Changes to a nanobody against the gliding motility lipoprotein GldH

The starting nanobody covered a patch of strands and neighbouring loops on GldH, using its framework, CDR2 and CDR3. All structures and effects here were computed by a structure prediction model, not measured.

Target: MHDEPWPIPCFFYLDPYLCKKFRLKKGILNYISFFVLLTSYLVLPSCGTVDVFEKNATIPKQVWKSSFKPEITFTIAPNDTARYNIFIVIRHTDAYRYKNIWLNVQTESPGGVVNNQPLNLQLATDNKGWLGSGMDDIFEHRILITNPHDPQRLSPGVYRFKLENIMREDPLKHVMNVGIRLEKAP

Starting nanobody: QVQLVESGGGLVQAGGSLRLSCAASESIFRRSNMGWFRQAPGPEREFVATIDKSDDDGYYRNSVKGRFTISRDNAKNTVYLQMNNMKPEDTAVYYCAAQPTLSEGSLYEYSYWGQGTQVTVSS

Structure prediction before any mutation:
């Protein structure tokens, strides 16, 4: 009772782990195996341009004191001509008590110019609940803070973003992470 | 064109009080979040306070919480900054600014600015 070639269960269910021990050793099979390996090697890799850059800061113990101003930095390459959409990223638990969050976004540009932008970011509505993506007890929001019709050109160099909680509740509870996301616009 | 006009700046001794006013055109006032910014010598125009167009509650930079109060008078299209217990580090040119809103929250930077008013706190 030998494993006759190609029982229908093994043939179509050719699970790599079940049929590996039964092989037909012919010179042609060696060439096919080598050819498959070679072609797999040639199809890779394609170095794609990274179009999304995201960095997040952890809020200690999920309690955000207004004196805690996490800094997030990005470096724009010297020959980068892309336009960017800039997002605030907020991660919070389902225990977060407000439909919104007020932040001041301080941006230091490579030339040393410092801009401050207080923002009221909507996180929930009455009819939809949380507006972000959620899993279990955690919700993430990616909120565009630049004009969608005029994406930003960024000068080469280091950008420093400081995020300041300016909510009336201080400290602000149930915030897990805050961050900046840059996306290259088409 | 000038659509925001600040007034009420001047000299005050440390510990004193000063009230700034910003008169806005009705069209800007109705559709904008209003804010106060300040600039001392240096590169930073510092956020001070903001008030949402649909809300009478103020939101403040941490260093001024409890000392400064932003408010508005809808009948006069005017926003105010009451500055109490002033300190020498509050010395700056104070700017009124308006941020038009689209439908929810702030998606655009402050795009309307006053000319500024000097506030000087002597020690």
């Amino acid at each position: 009772m030998h494993d006759e070639p190609w029982p229908i269960p093994c043939f179509f269910y050719l699970d790599p782990y079940l049929c590996k021990k039964f092989r037909l050793k012919k010179g042609i099979l060696n060439y096919i195996s080598f050819f498959v390996l070679l072609t797999s090697y040639l199809v890779l890799p394609s170095c794609g341009t990274v179009d999304v850059f995201e960095k997040n800061a952890t809020i200690p113990k999920q309690v955000w004191k207004s004196s805690f101003k996490p800094e997030i930095t990005f470096t724009i390459a010297p020959n980068d001509t892309a336009r960017y959409n800039i997002f605030i990223v907020i991660r919070h638990t389902d225990a977060y008590r407000y439909k919104n969050i007020w932040l001041n976004v301080q941006t230091e540009s490579p030339g040393g110019v410092v801009n401050n932008q207080p923002l009221n970011l909507q996180l929930a509505t009455d009819n939809k609940g949380w507006l972000g993506s959620g899993m279990d007890d955690i919700f993430e929001h990616r909120i565009l803070i630049t004009n969608p019709h005029d994406p930003q050109r960024l000068s080469p160099g280091v950008y420093r973003f400081k995020l300041e909680n300016i909510m009336r509740e201080d400290p602000l509870k149930h915030v897990m992470n805050v961050g900046i996301r840059l996306e290259k616009a088409p | 064109q000038v659509q925001l006009v600040e007034s009420g700046g001047g000299l005050v001794q440390a510990g004193g009080s000063l009230r700034l006013s910003c008169a806005a055109s009705e069209s800007i006032f109705r559709r904008s979040n209003m804010g106060w910014f300040r600039q001392a010598p240096g590169p930073e125009r510092e956020f001070v306070a903001t008030i949402d167009k649909s809300d009478d509650d103020g939101y403040y930079r941490n260093s001024v919480k409890g000392r400064f109060t932003i408010s508005r008078d809808n009948a006069k299209n005017t926003v105010y900054l009451q500055m109490n217990n002033m300190k020498p580090e509050d010395t700056a040119v104070y700017y009124c600014a308006a941020q038009p809103t689209l439908s929810e929250g702030s998606l655009y930077e402050y795009s309307y600015w006053g000319q500024g008013t000097q506030v000087t706190v002597s020690s």

Numbering is sequential along each chain rather than by an antibody scheme. Every change was made in the nanobody, starting from the template, the best design so far.

1. Gly58Asn/Gly105Glu/Tyr108Lys replaced a glycine grazing target Arg168, a glycine without steady contact, and a tyrosine lying against target Asn147 and Pro148. Per the model, it probably impaired recognition. No reliable pose emerged; losing the ring or the glycines' flexibility could have been responsible.

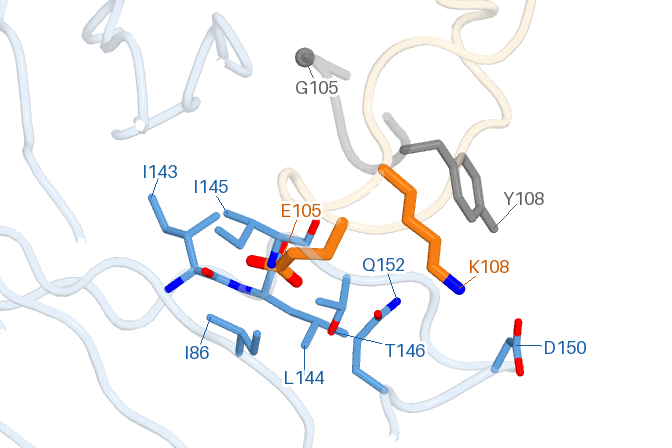
Tyr108Lys and Gly105Glu overlaid on the template's pose near target Ile86, Ile145 and Gln152, with old side chains gray, new ones orange and target residues blue. Each close-up shows one of several predicted models, with close polar atoms joined by dashes; the text goes by what most predictions agree on, which may be fewer bonds.

2. Asp52Tyr/Gly105Ile changed the same free Gly105 and a CDR2 aspartate that rested on target Trp102 and hydrogen-bonded to target Asn120. Predicted affinity probably sank below the template's. The pose was uncertain, but a large ring may have fitted poorly in the aspartate's place.

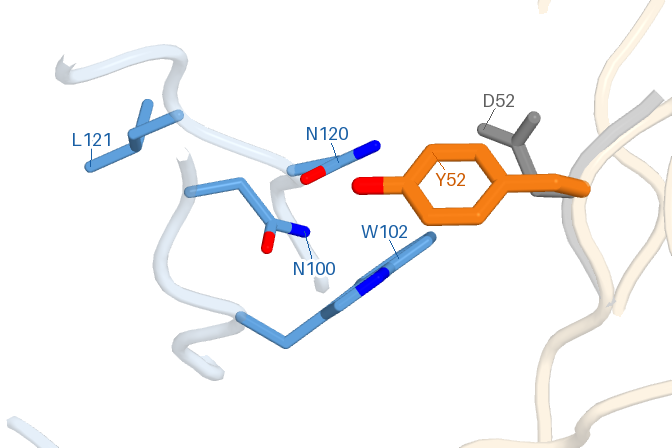
Asp52Tyr overlaid on the template's pose near target Trp102 and Asn120.

3. Ser106Gly removed a CDR3 side chain with no steady contact. Taken on its own, it appeared binding-neutral in the model and was not kept. Gly106 brushed target Thr146 and Pro148, while nanobody Tyr108 left that proline. The serine apparently contributed little.

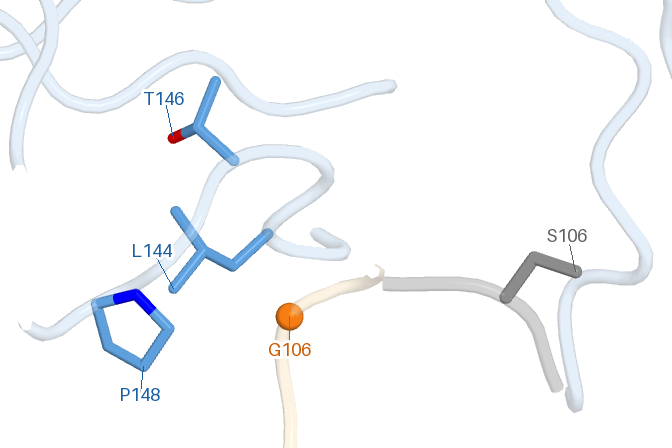
Ser106Gly near target Leu144, Thr146 and Pro148, with the template overlaid on the new pose.

4. Asp52Trp/Gly58Asn/Leu107Trp changed Asp52 and Gly58 again, plus a leucine skimming target Leu144, Ile145 and Thr146. Per the model, recognition probably weakened. The nanobody could not be placed reliably, perhaps because the tryptophans crowded the interface.

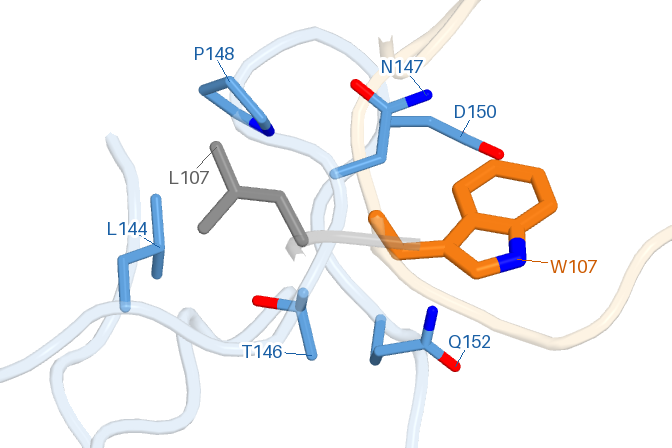
Leu107Trp overlaid on the template's pose near target Leu144, Thr146 and Pro148.

5. Leu107Glu/Tyr108Arg put charges in place of that leucine and the tyrosine on target Asn147 and Pro148. Computed affinity probably fell below the template's. No dependable pose remained. Charges are costly to strip of water, which may have counted against them beside this partly nonpolar stretch.

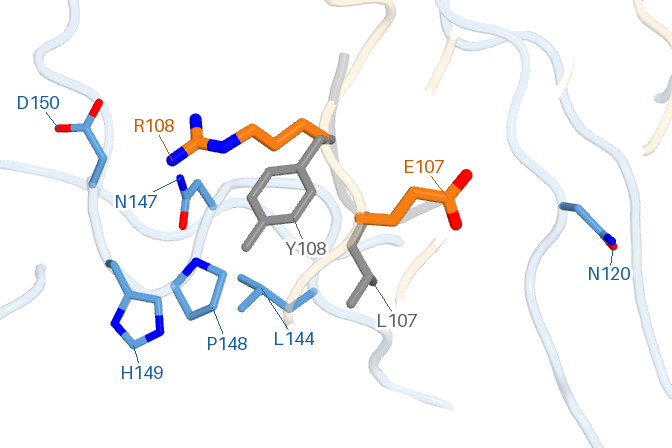
Leu107Glu and Tyr108Arg overlaid on the template's pose near target Leu144, Asn147 and Pro148.

6. Gln99Phe/Ser106Gly replaced the free serine and a CDR3 glutamine that only grazed target Gln117, Pro118 and Leu119. Together they appeared to favor modelled binding, and became the template. The pose shifted: Phe99 settled on target Gln117 and Pro118, and nanobody Asn33 and Leu102 reached target Trp102 and Leu119, respectively, while some framework contacts lapsed. Since Ser106Gly alone had been neutral, the ring likely drove the gain, as aromatics stack well on proline.

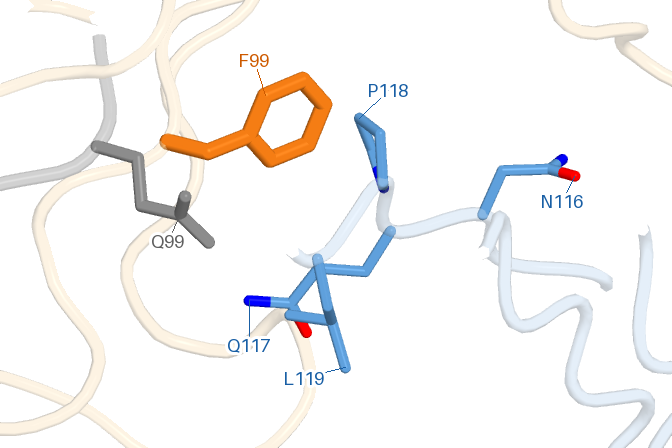
Gln99Phe beside target Gln117, Pro118 and Leu119.

7. Thr50Trp/Tyr59Val/Gly106Asn altered a threonine on target Trp102 and Pro118, a tyrosine hydrogen-bonded to that tryptophan and lying along target Met167 and Arg168, and the lightly engaged Gly106. Per the model, it probably impaired recognition severely. With no trustworthy pose, crowding at 50 and lost coverage at 59 were only plausible causes.

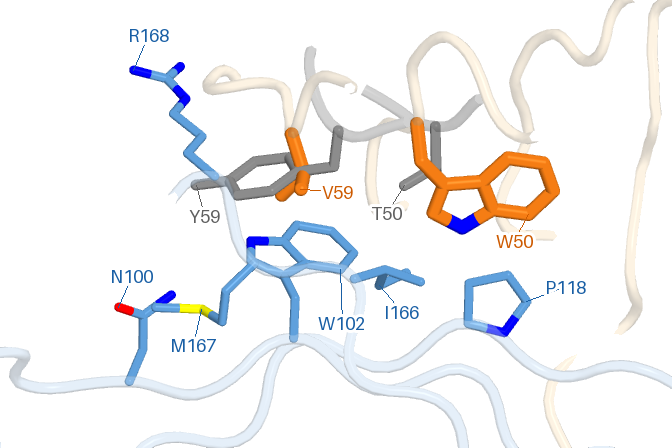
Thr50Trp and Tyr59Val near target Trp102, Pro118 and Arg168.

8. Gly106Ser/Glu109Gln/Ser111Thr changed a glycine skimming target Gln117 and Ile145 to Asn147, a glutamate grazing target Gln152, and a serine without steady contact. Predicted affinity probably dropped far below the template's, and the pose became uncertain. Such faint contacts did not explain the loss.

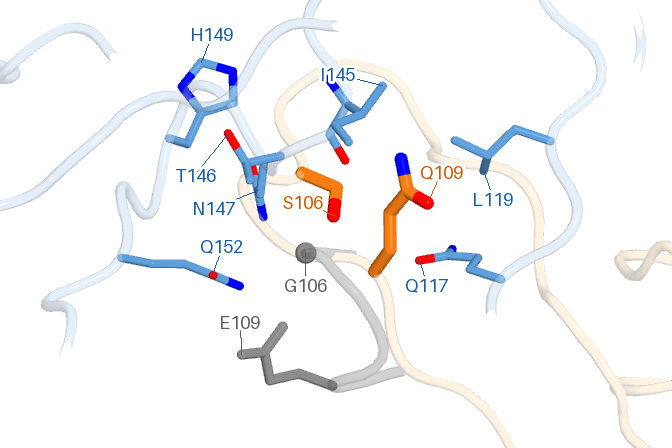
Gly106Ser and Glu109Gln overlaid on the template's pose near target Gln117, Asn147 and Gln152.

9. Asp52Phe/Leu102Val replaced the aspartate at target Trp102 and Asn120 and shortened a CDR3 leucine resting on target Leu119 and Ile145. The pair appeared to disfavor modelled binding strongly. No reliable pose emerged. A ring at 52 was again suspect, though valine may also have fallen short of the leucine's partners.

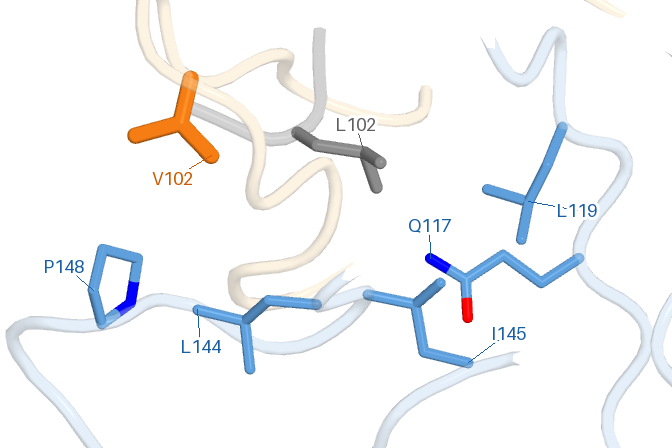
Leu102Val near target Leu119 and Ile145.

10. Asp57Tyr replaced a CDR2 aspartate that lay against target Arg168 and formed a salt bridge with it. Per the model, it probably enhanced recognition greatly, and it was carried forward. Tyr57 only brushed the arginine. Nanobody Glu109 gained a hydrogen bond to target Asn147, and nanobody Asp52 lost its bond to target Asn120. These contacts did not explain the gain, but the salt bridge was evidently dispensable.

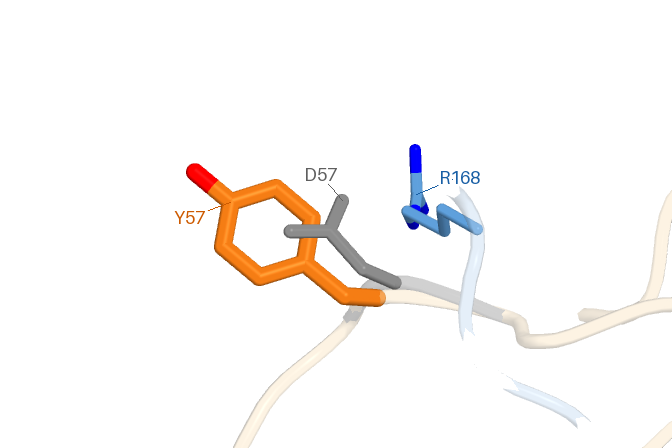
Asp57Tyr beside target Arg168.

11. Asn33Ile/Thr50Tyr/Leu107Lys changed two residues resting on target Trp102, and a leucine that now lay against target Gln117 and Ile145, with a backbone hydrogen bond to the latter. Expected affinity probably sank far below the template's. The pose was unresolved; bulk at 50 or charge in a nonpolar contact at 107 may have been to blame.

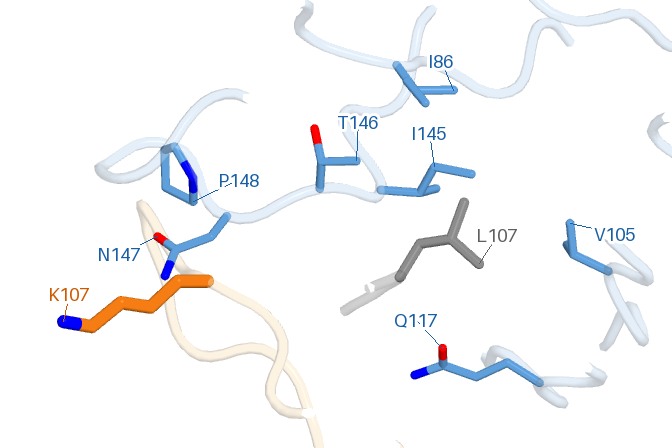
Leu107Lys overlaid on the template's pose near target Ile86, Val105 and Ile145.

12. Gly58Arg/Tyr59Val replaced a glycine whose backbone hydrogen-bonded to target Arg168 and the tyrosine spanning target Trp102, Met167 and Arg168. Together they appeared to disfavor predicted binding heavily. No credible pose remained. The new arginine may have repelled the target's, and valine offered far less surface than tyrosine.

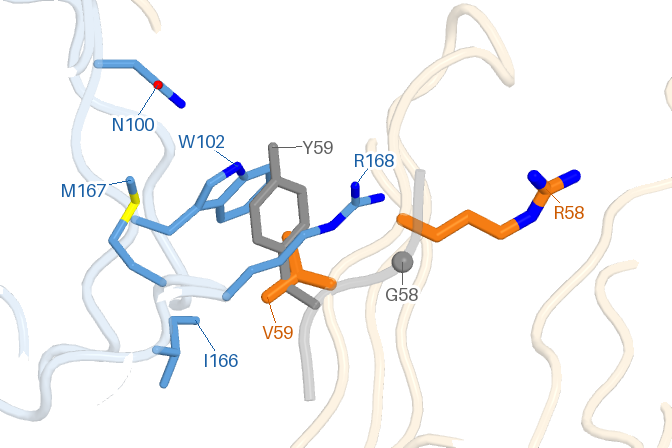
Gly58Arg and Tyr59Val near target Trp102, Met167 and Arg168.

13. Gly106Met/Tyr108Phe/Ser111Thr changed a glycine backbone-bonded to target Gln117, a tyrosine now on target Ile86, Thr107 and Gln152, and a serine grazing that same Gln117. Per the model, it probably enhanced recognition, and it became the template. In a shifted pose, Met106 kept the backbone bond and lay along target Ile145 to Pro148, Phe108 met target Thr107, Thr146 and Gln152, and Thr111 had no steady partner. Added nonpolar packing may have helped, though no change was isolated.

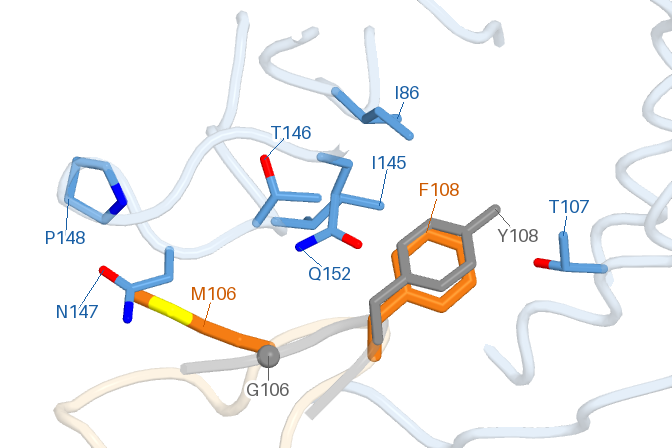
Gly106Met and Tyr108Phe near target Thr107, Ile145, Pro148 and Gln152.

14. Asn33Trp/Asp52Arg/Phe99Leu replaced an asparagine brushing target Trp102, the aspartate again bonded to target Asn120, and the ring on target Gln117 and Pro118. Computed affinity probably fell far below the template's. The pose was unreliable. Crowding around target Trp102 and loss of the flat ring on the proline were both plausible causes.

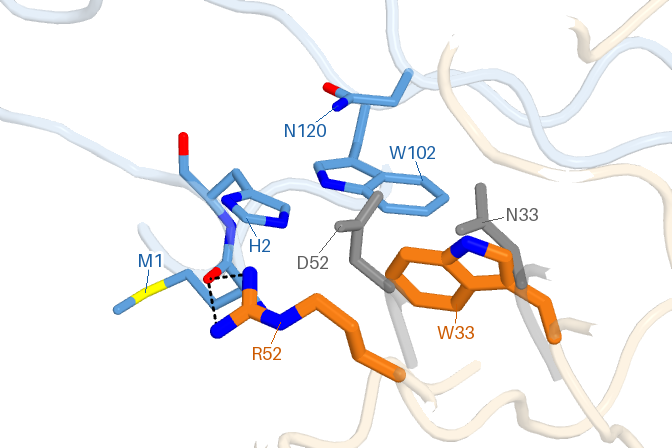
Asn33Trp and Asp52Arg near target Trp102 and Asn120.

15. Ser54Asp/Met106Gly/Glu109Ser changed a serine without steady contact, the methionine along target Ile145 to Pro148, and a glutamate grazing target Asn147. Together they appeared to favor modelled binding, and all were kept. Asp54 stayed free and the other two made only faint contacts, but nanobody Asn33, Leu102 and Leu107 gained packing on target Trp102, Ile145 and Ile86, respectively, while some other packing lapsed. Smaller side chains may have let CDR3 reseat; the methionine was evidently not essential.

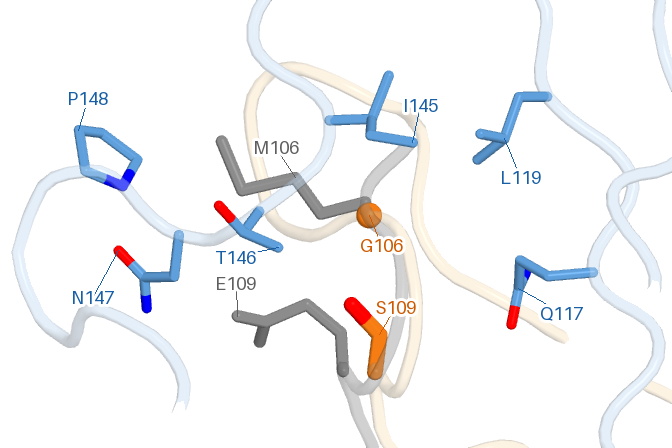
Met106Gly and Glu109Ser near target Gln117, Ile145 and Asn147.

16. Thr50Leu/Gly106Asn/Ser109Val replaced the threonine on target Trp102 and two residues skimming target Gln117. Per the model, it probably impaired recognition severely. Leu50 added contact with target Pro118, Asn106 only brushed the target, and Val109 had no steady partner. Nanobody Glu44 traded its hydrogen bonds to target Gln106 and Asn116 for a salt bridge to target Lys162. The larger side chains may have nudged the framework out of place.

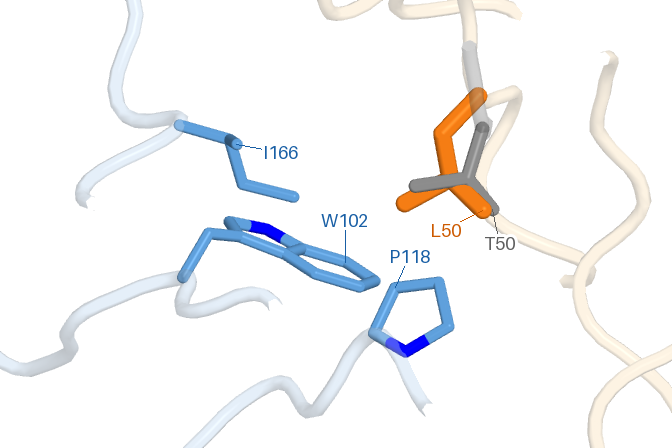
Thr50Leu near target Trp102, Pro118 and Ile166.

17. Tyr57Ile/Tyr59Val/Phe108Leu removed rings lying on target Arg168, on target Trp102, Ile166 and Met167, and on target Thr107 and Gln152, respectively. Predicted affinity probably sank far below the template's. Ile57 lost steady contact and Val59 no longer reached target Met167, whereas Leu108 kept its partners and added target Ile86. This suggested that the CDR2 rings were the greater loss.

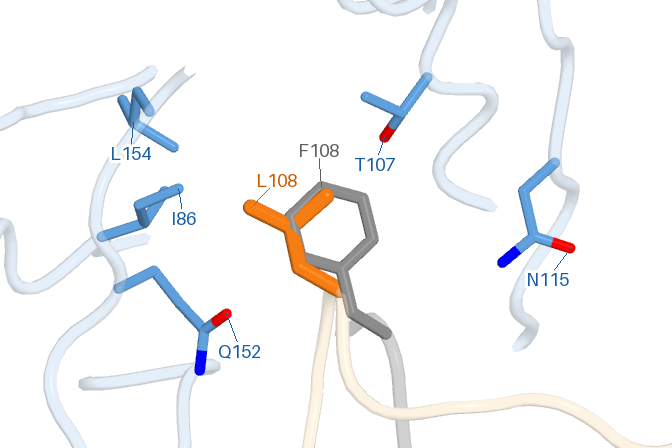
Phe108Leu near target Ile86, Thr107 and Gln152.

The best design was mutant 15, predicted to bind far better than the start, with a confidently modelled interface. It carried Ser54Asp/Asp57Tyr/Gln99Phe/Ser106Gly/Tyr108Phe/Glu109Ser/Ser111Thr.

Final nanobody: QVQLVESGGGLVQAGGSLRLSCAASESIFRRSNMGWFRQAPGPEREFVATIDKDDDYGYYRNSVKGRFTISRDNAKNTVYLQMNNMKPEDTAVYYCAAFPTLSEGGLFSYTYWGQGTQVTVSS

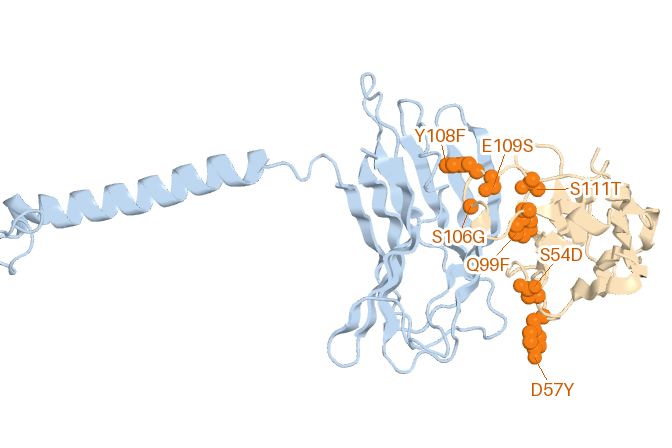
The final complex, with the target pale blue, the nanobody pale orange and side chains differing from the start as orange spheres.

The predictions favored aromatic cover of target Trp102, Pro118 and Ile166 to Arg168, supplied by nanobody Phe99, Tyr59 and Tyr57 alongside framework Phe37 and Phe47. Tyr57 had the clearest support, followed by Phe99. In CDR3, they favored leucines at 102 and 107 against target Ile145, and a ring at 108 on target Thr107 and Gln152. Position 106 accepted glycine or methionine. Compact Asn33, Thr50 and Asp52 bordered target Trp102, while nanobody Glu44 and Arg45 hydrogen-bonded to target Asn116, and nanobody Lys65 paired with target Asp170.

The predictions disfavored mutants with larger side chains at nanobody positions 33, 50, 52 or 58, valine at 59, asparagine at 106, or charge at 107 or 108. Each of these came with other changes, so none was individually shown to be the cause.